The binder covers a surface of the target, a toxin, made of helix faces and the strand near its N-terminus. The helices offer aromatic and aliphatic side chains among many acidic ones, while the strand offers backbone groups for hydrogen bonding.

Target sequence: MAVYKLSEQAQAKLIDIYEYSLLNFGERQADAYYMSLHETFERLVQSPSIGRQFHEFRRHQHNQHIIFYEPIDEGIKITLIFHHSENIDAKFR

Starting minibinder, 86 residues: MKKLSKEERKELLEELEKAIEEAAEGKEKSPSGAFQKAFYYAHRLGVSAEELNEIHEKAKKKKSDKEKKEILKKELEKILKELKEQ

All structures and binding effects here are computed, and none has been measured. Mutations are always in the binder, and each variant is compared with the baseline, the best design so far. At the start, binder helix 2 lies against target Q11, I15, Y18 and Y34, while helix 3 runs from target A12 to the strand at Y4.

## Variant 1

Problem: Assess whether Y40F/L52A/K60M damages predicted binding.

Solution: It doesn't; predicted binding is about the same, and the baseline stays. In helix 2, F40 keeps the tyrosine's contacts with target Y18 and E19 but loses L22. In helix 3, A52 rests on target Q11, which leucine only grazes, and M60 trades target Y4 for V3. The hydroxyl at position 40 seems dispensable here, though gains and losses could be cancelling.

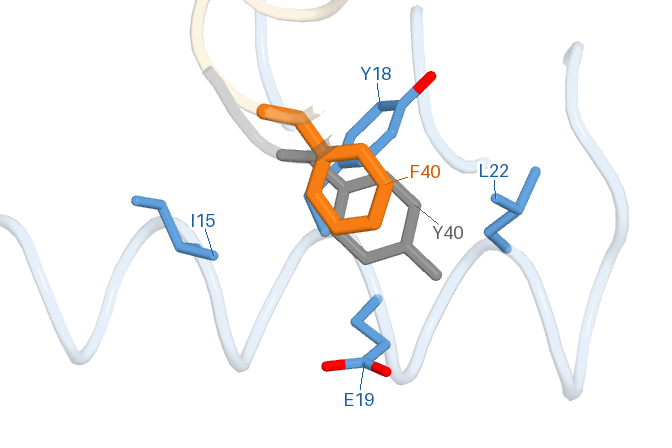
Y40F beside target I15, Y18, E19 and L22, with the old side chain gray, the new one orange and target residues blue. Dashes in these pictures mark polar contacts in a single prediction; the text counts only contacts that most of the models share.

## Variant 2

Problem: What's the likely effect of F39R?

Solution: Likely a loss in binding. Binder F39, in helix 2, lies against target Q11, and with arginine there the complex cannot be modelled reliably. A long, charged side chain is probably a poor substitute for this nonpolar ring.

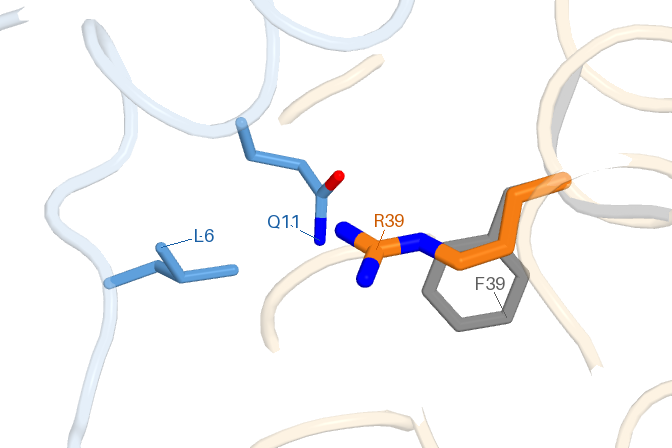
F39R laid onto the earlier pose, near target L6 and Q11.

## Variant 3

Problem: Does E28G/Q36P improve predicted affinity?

Solution: Yes, predicted affinity improves greatly, and this becomes the baseline. In the loop, G28 gives up the glutamate's contact with target M35. Q36 hydrogen-bonds to target Q11, Y34 and H38, whereas P36 nestles against target Y18 and Y34. Binder A34 now meets target Y34, and binder N53 gains a hydrogen bond to target Q11, although binder K37 loses its salt bridge to target D31.

Proline is tolerated near the start of a helix, and its ring suits aromatic neighbours. Removing a glutamate near an acidic surface may also help, so neither mutation can claim the gain alone.

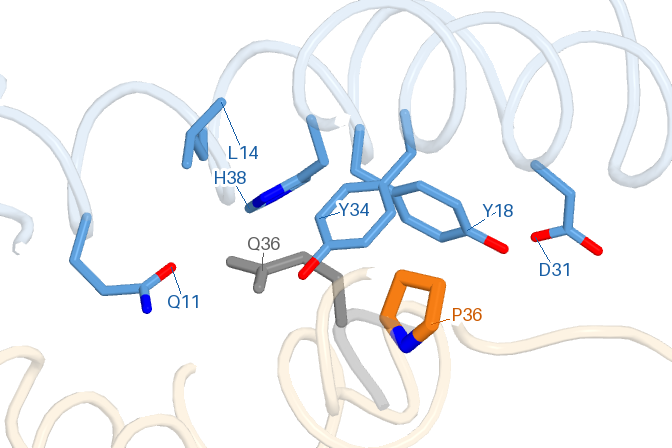
Q36P among target Q11, Y18, D31, Y34 and H38.

## Variant 4

Problem: Would H43Y/A49Q hurt the binder's modelled grip?

Solution: Yes, it is predicted to weaken binding greatly, leaving no dependable docking arrangement. In the baseline, binder H43 sits on target I15, and binder A49 fits against target Q11 and A12. Both replacements are larger, so crowding against this target helix is a plausible cause.

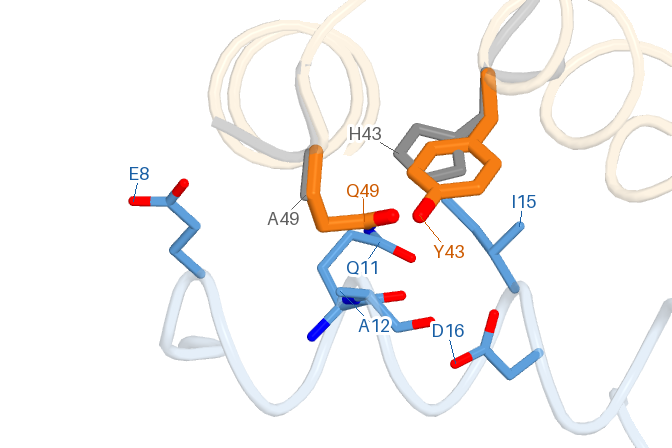
A49Q and H43Y laid onto the earlier pose, near target Q11, A12 and I15.

## Variant 5

Problem: Is it correct to say that E54K outperforms the baseline in predicted binding?

Solution: Incorrect; it is predicted to underperform by a wide margin. Neither side chain at this helix 3 position makes lasting contact with the target. Elsewhere, binder S32 leaves target H38 and binder A49 leaves target Q11, but the contacts do not explain how the charge reversal causes this.

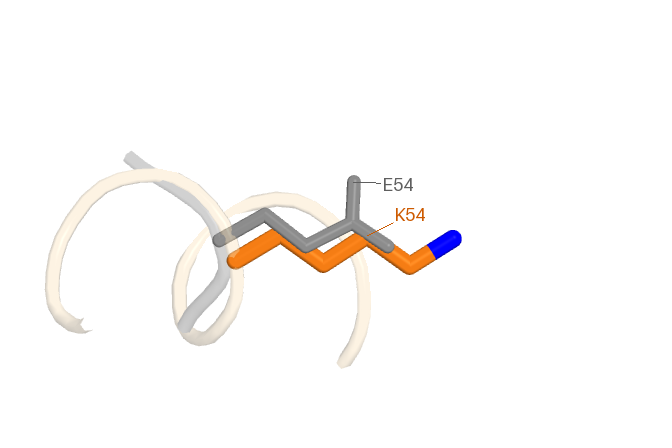
E54K, with no target residue close enough to draw.

## Variant 6

Problem: In brief, what is the expected effect of K29W/E50K/L52Y?

Solution: It is expected to diminish binding sharply. In the loop, W29 only brushes target M35, as the lysine does. K50 removes a like-charge pairing with target E8 but also loses contact with it, and the bulkier Y52 presses on target Q11. The binder shifts, and its N53 loses the hydrogen bond to target Q11. The tyrosine may be displacing helix 3, though it is not tested alone.

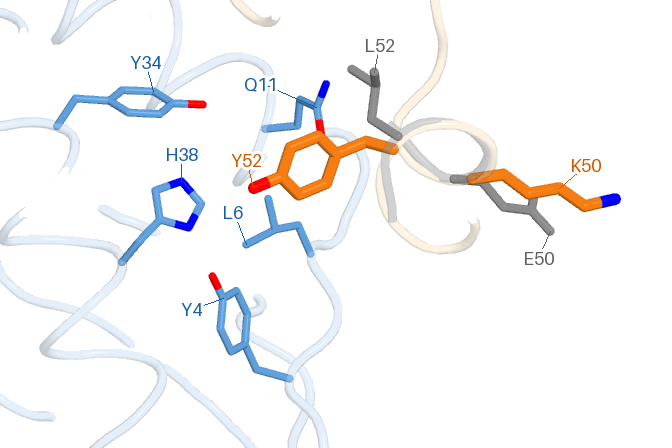
L52Y and E50K, with the old binder laid onto the new pose, near target L6, Q11, Y34 and H38.

## Variant 7

Problem: Assess whether P36A/H43D/N53A damages predicted binding.

Solution: It does; predicted binding suffers badly. A36 still touches target Y18 and Y34, and D43 still touches target I15, though a carboxylate is a poor partner for isoleucine. A53 cannot make the asparagine's hydrogen bonds to target Q11 and the backbone of L6 and S7. The binder moves, and its K37 loses target Y18. Any of the three mutations could contribute.

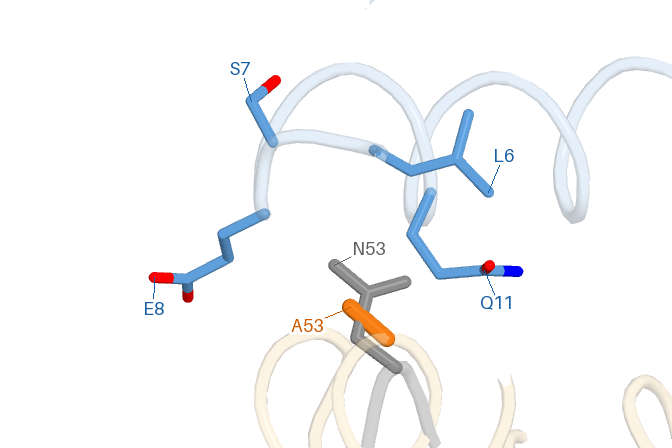
N53A beside target L6, S7, E8 and Q11.

## Variant 8

Problem: What's the likely effect of N53A alone?

Solution: Likely a loss in binding. Alanine stays against target Q11 but forfeits the hydrogen bonds to it and to the target backbone. A new salt bridge from binder E57 to target K5 does not compensate, which suggests that the asparagine's amide is a real anchor. The loss is smaller than in variant 7, so P36A, H43D or both probably add harm there.

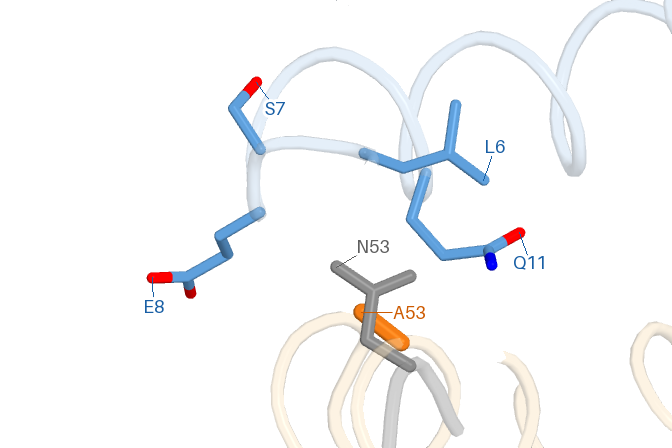
N53A as a single mutation, beside target L6, S7 and Q11.

## Variant 9

Problem: Does A34I/A49I/N53T improve predicted affinity?

Solution: No, predicted affinity drops. In the loop, I34 keeps the contact with target Y34, while I49 adds target E8 to its contacts with Q11 and A12. T53 loses the asparagine's hydrogen bonds, and binder K60 swaps its bond to the target Y4 backbone for a salt bridge with target E42. Threonine is polar but probably too short to replace asparagine, which would agree with variant 8.

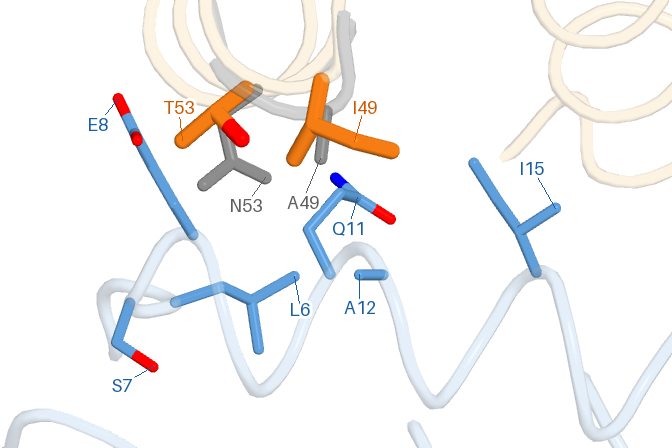
A49I and N53T near target L6, S7, E8, Q11 and A12.

## Variant 10

Problem: Would K29M/A34S/P36N hurt the binder's modelled grip?

Solution: Yes, binding is predicted to weaken severely, and the binder's placement becomes uncertain. Baseline K29 only skims target M35, but binder A34 and P36 both rest on target Y34, and P36 also on Y18. Polar replacements plausibly suit this aromatic patch less well, and losing proline may loosen the start of helix 2.

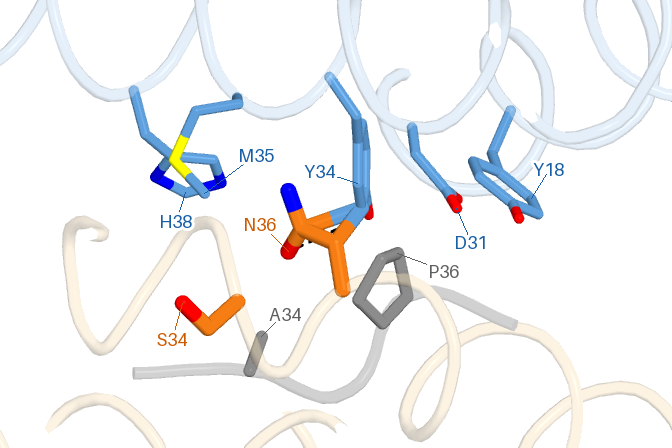
P36N and A34S near target Y18, D31, Y34 and H38.

## Variant 11

Problem: Is it correct to say that H43S/E77K/I79V outperforms the baseline in predicted binding?

Solution: Correct; it is predicted to outperform the baseline and replaces it. S43 touches target I15 more lightly than histidine does, while positions 77 and 79, in helix 4, stay clear of the target. Binder L52 now settles on target Q11, and binder A49 trades target A12 for E8. A small, neutral residue at 43 may let the helices seat better, consistent with the losses in the tyrosine and aspartate variants. The helix 4 mutations could also help indirectly.

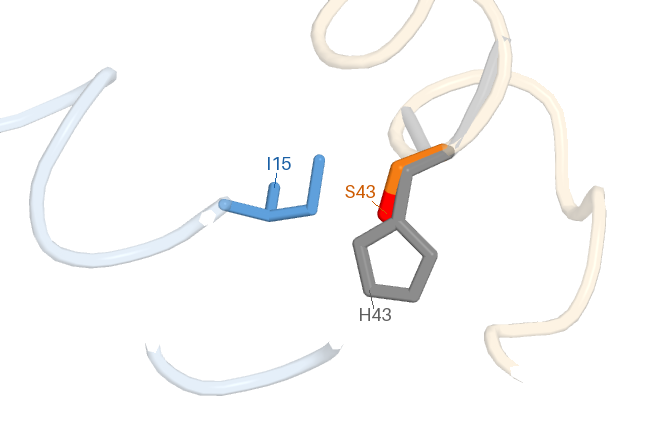
H43S beside target I15.

## Variant 12

Problem: In brief, what is the expected effect of K37M/H56A?

Solution: It is expected to diminish binding greatly, and no trustworthy complex emerges. Binder K37 lies along target Y18 and forms a salt bridge with target E27, which methionine cannot make. Binder H56, in helix 3, lightly touches target Y4, L6, Q11 and H38, so alanine may leave a gap. Either change could be responsible.

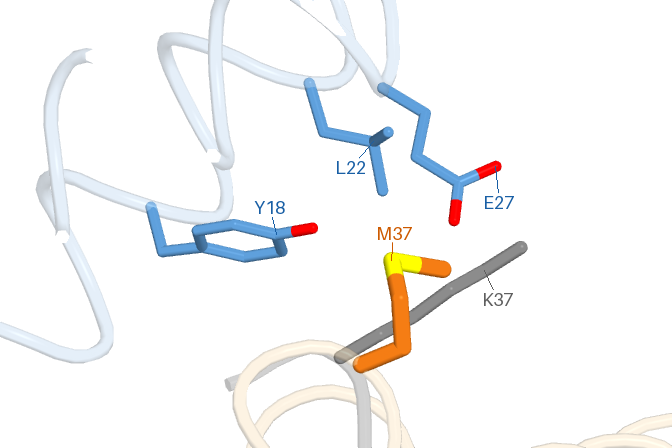
K37M near target Y18, L22 and E27.

## Variant 13

Problem: Assess whether K37M/Y40F/E57I damages predicted binding.

Solution: It does; predicted binding suffers. M37 touches target Y18, L22 and E27 but makes no salt bridge. F40 trades target L22 for I15, and I57 leans on target V3 and K5, beside a strand the glutamate hardly reaches. The binder shifts, and its R44 pairs with target E19. Since Y40F is tolerated in variant 1 and both K37M variants lose, the missing lysine charge is a reasonable suspect.

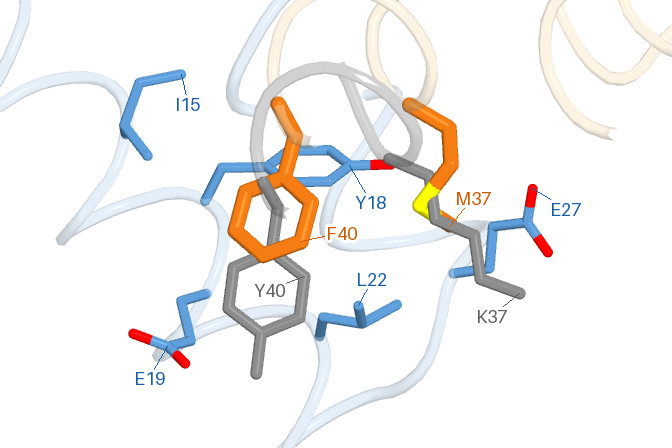
Y40F and K37M among target I15, Y18, E19, L22 and E27.

## Variant 14

Problem: What's the likely effect of E17A/A49V?

Solution: Likely a large loss in binding. Position 17, in helix 1, is off the interface before and after. V49 adds target A12 to the alanine's contacts, but binder E50 loses target E8 and binder L52 loses target Q11. The branched side chain may prop helix 3 away, although an indirect effect of E17A cannot be excluded.

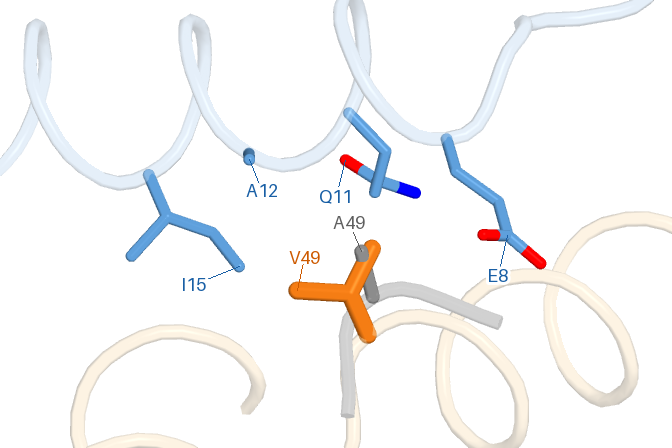
A49V against target E8, Q11, A12 and I15.

## Variant 15

Problem: Does F39Y/K60Y improve predicted affinity?

Solution: No, predicted affinity drops steeply. Binder F39 grazes target Q11 and I15, whereas Y39 grazes target Y34. Y60 loses the lysine's packing and backbone hydrogen bond at target Y4, and binder N53 loses its bond to target S7. A rigid ring at 60 may fit the strand poorly, or the added hydroxyl at 39 may be unwelcome.

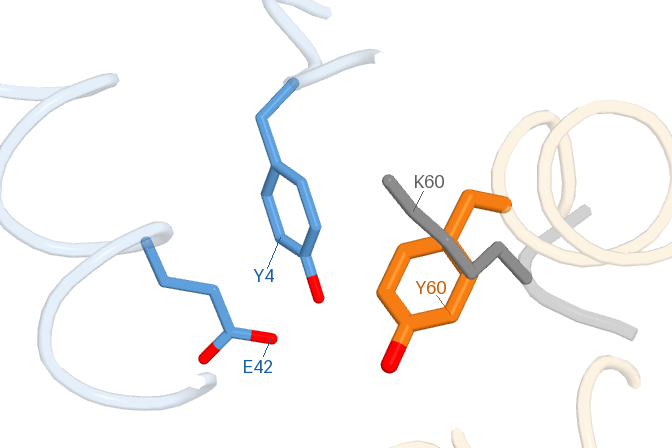
K60Y near target Y4 and E42.

## Variant 16

Problem: Would Y40D/N53A hurt the binder's modelled grip?

Solution: Yes, it is predicted to weaken binding greatly, with no convincing fit to the target. N53A removes the hydrogen bonds already discussed. Y40D takes the ring off target Y18, E19 and L22 and puts a negative charge near that glutamate. N53A alone costs less on an earlier baseline, so the aspartate probably adds to the damage.

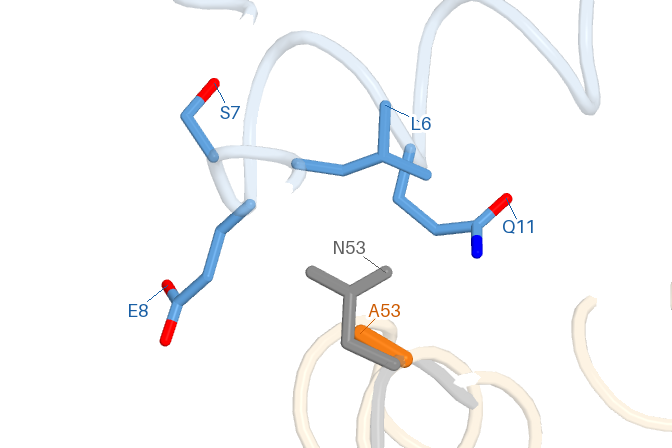
N53A laid onto the earlier pose, near target L6, S7 and Q11.

## Variant 17

Problem: Is it correct to say that Y40R outperforms the baseline in predicted binding?

Solution: Incorrect; it is predicted to underperform badly. Arginine could in principle pair with target E19, yet the binder finds no well-defined position. With phenylalanine tolerated and both charged replacements in losing variants, the patch around target Y18 and L22 appears to need an aromatic ring more than a complementary charge.

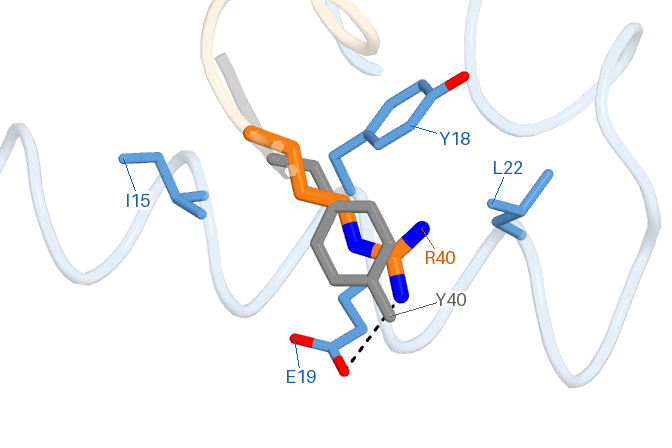
Y40R near target I15, Y18, E19 and L22.

## Variant 18

Problem: In brief, what is the expected effect of S32T/F39Y/E57S?

Solution: It is expected to diminish binding markedly. In the loop, T32 loses the serine's contact with target H38. Y39 only brushes target I15 and Y34, and S57 gives up the glutamate's faint contact with the target strand. The binder shifts, pulling its A34 off target Y34 and its Y40 off target L22. F39Y now appears in two large losses, which casts suspicion on it without isolating it.

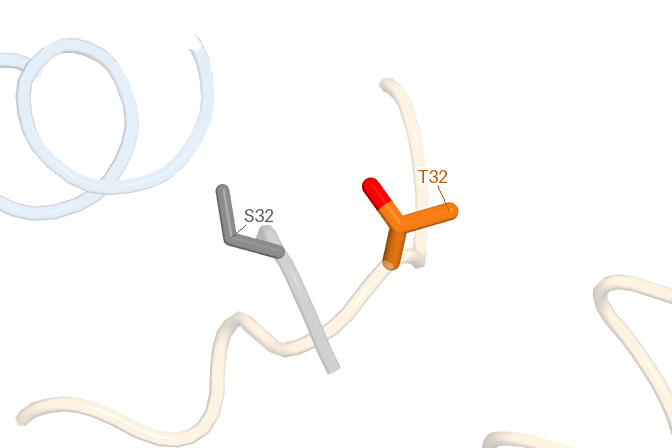
S32T, with the old binder laid onto the new pose and no target residue close enough to draw.

## Variant 19

Problem: Assess whether K60Q damages predicted binding.

Solution: It doesn't; predicted binding improves, and this becomes the baseline. Q60 keeps the lysine's packing and backbone hydrogen bond at target Y4 and adds contact with target V3. Binder S30 gains a hydrogen bond to target E42 and binder N53 packs against target L6, while binder P31 and A34 lose contacts. A neutral, flexible amide probably suits the strand edge by combining packing with hydrogen bonding, which methionine's side chain cannot do.

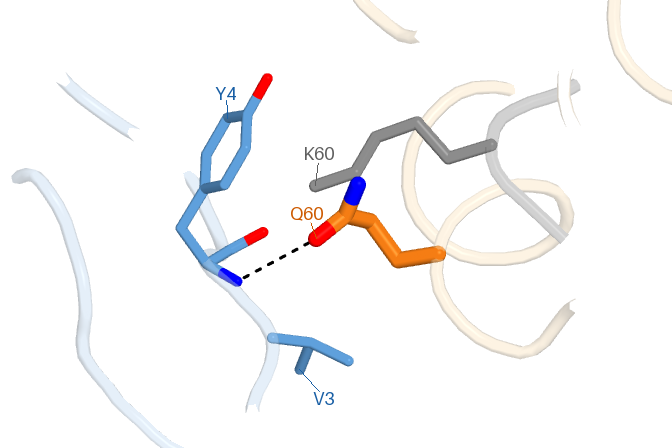
K60Q beside target V3 and Y4.

## What this target wants

The best design is variant 19, carrying E28G/Q36P/H43S/K60Q/E77K/I79V. It is predicted to bind far better than the start, with a confidently modelled interface.

Final sequence: MKKLSKEERKELLEELEKAIEEAAEGKGKSPSGAFPKAFYYASRLGVSAEELNEIHEKAQKKKSDKEKKEILKKELKKVLKELKEQ

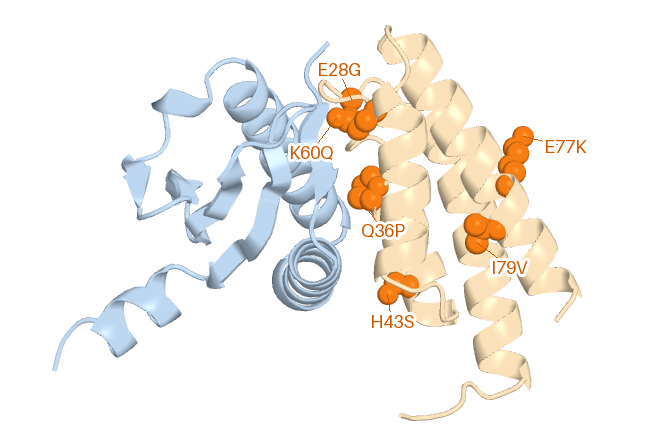
The final complex, with the target pale blue, the binder pale orange and the side chains that differ from the start as orange spheres.

On binder helix 2, the predictions favor proline at 36 against target Y18 and Y34, lysine at 37 paired with target E27, and an aromatic ring at 40 over target Y18, E19 and L22. They also favor keeping phenylalanine at 39 and a small, neutral residue at 43 beside target I15.

On helix 3, they favor alanine at 49 near target E8 and Q11, asparagine at 53 bonding to target Q11 and the L6 and S7 backbone, and glutamine at 60 along target V3 and Y4. Binder L52 and H56 complete this face, packing on target Q11 and the strand respectively.

The predictions argue against arginine at 39, charge at 40, bulk at 49, loss of the amide at 53 and lysine at 54, even though that last position lies off the interface. The evidence is firmest at 39, 40, 53, 54 and 60, where single mutations are tested; the other preferences are inferred from combinations.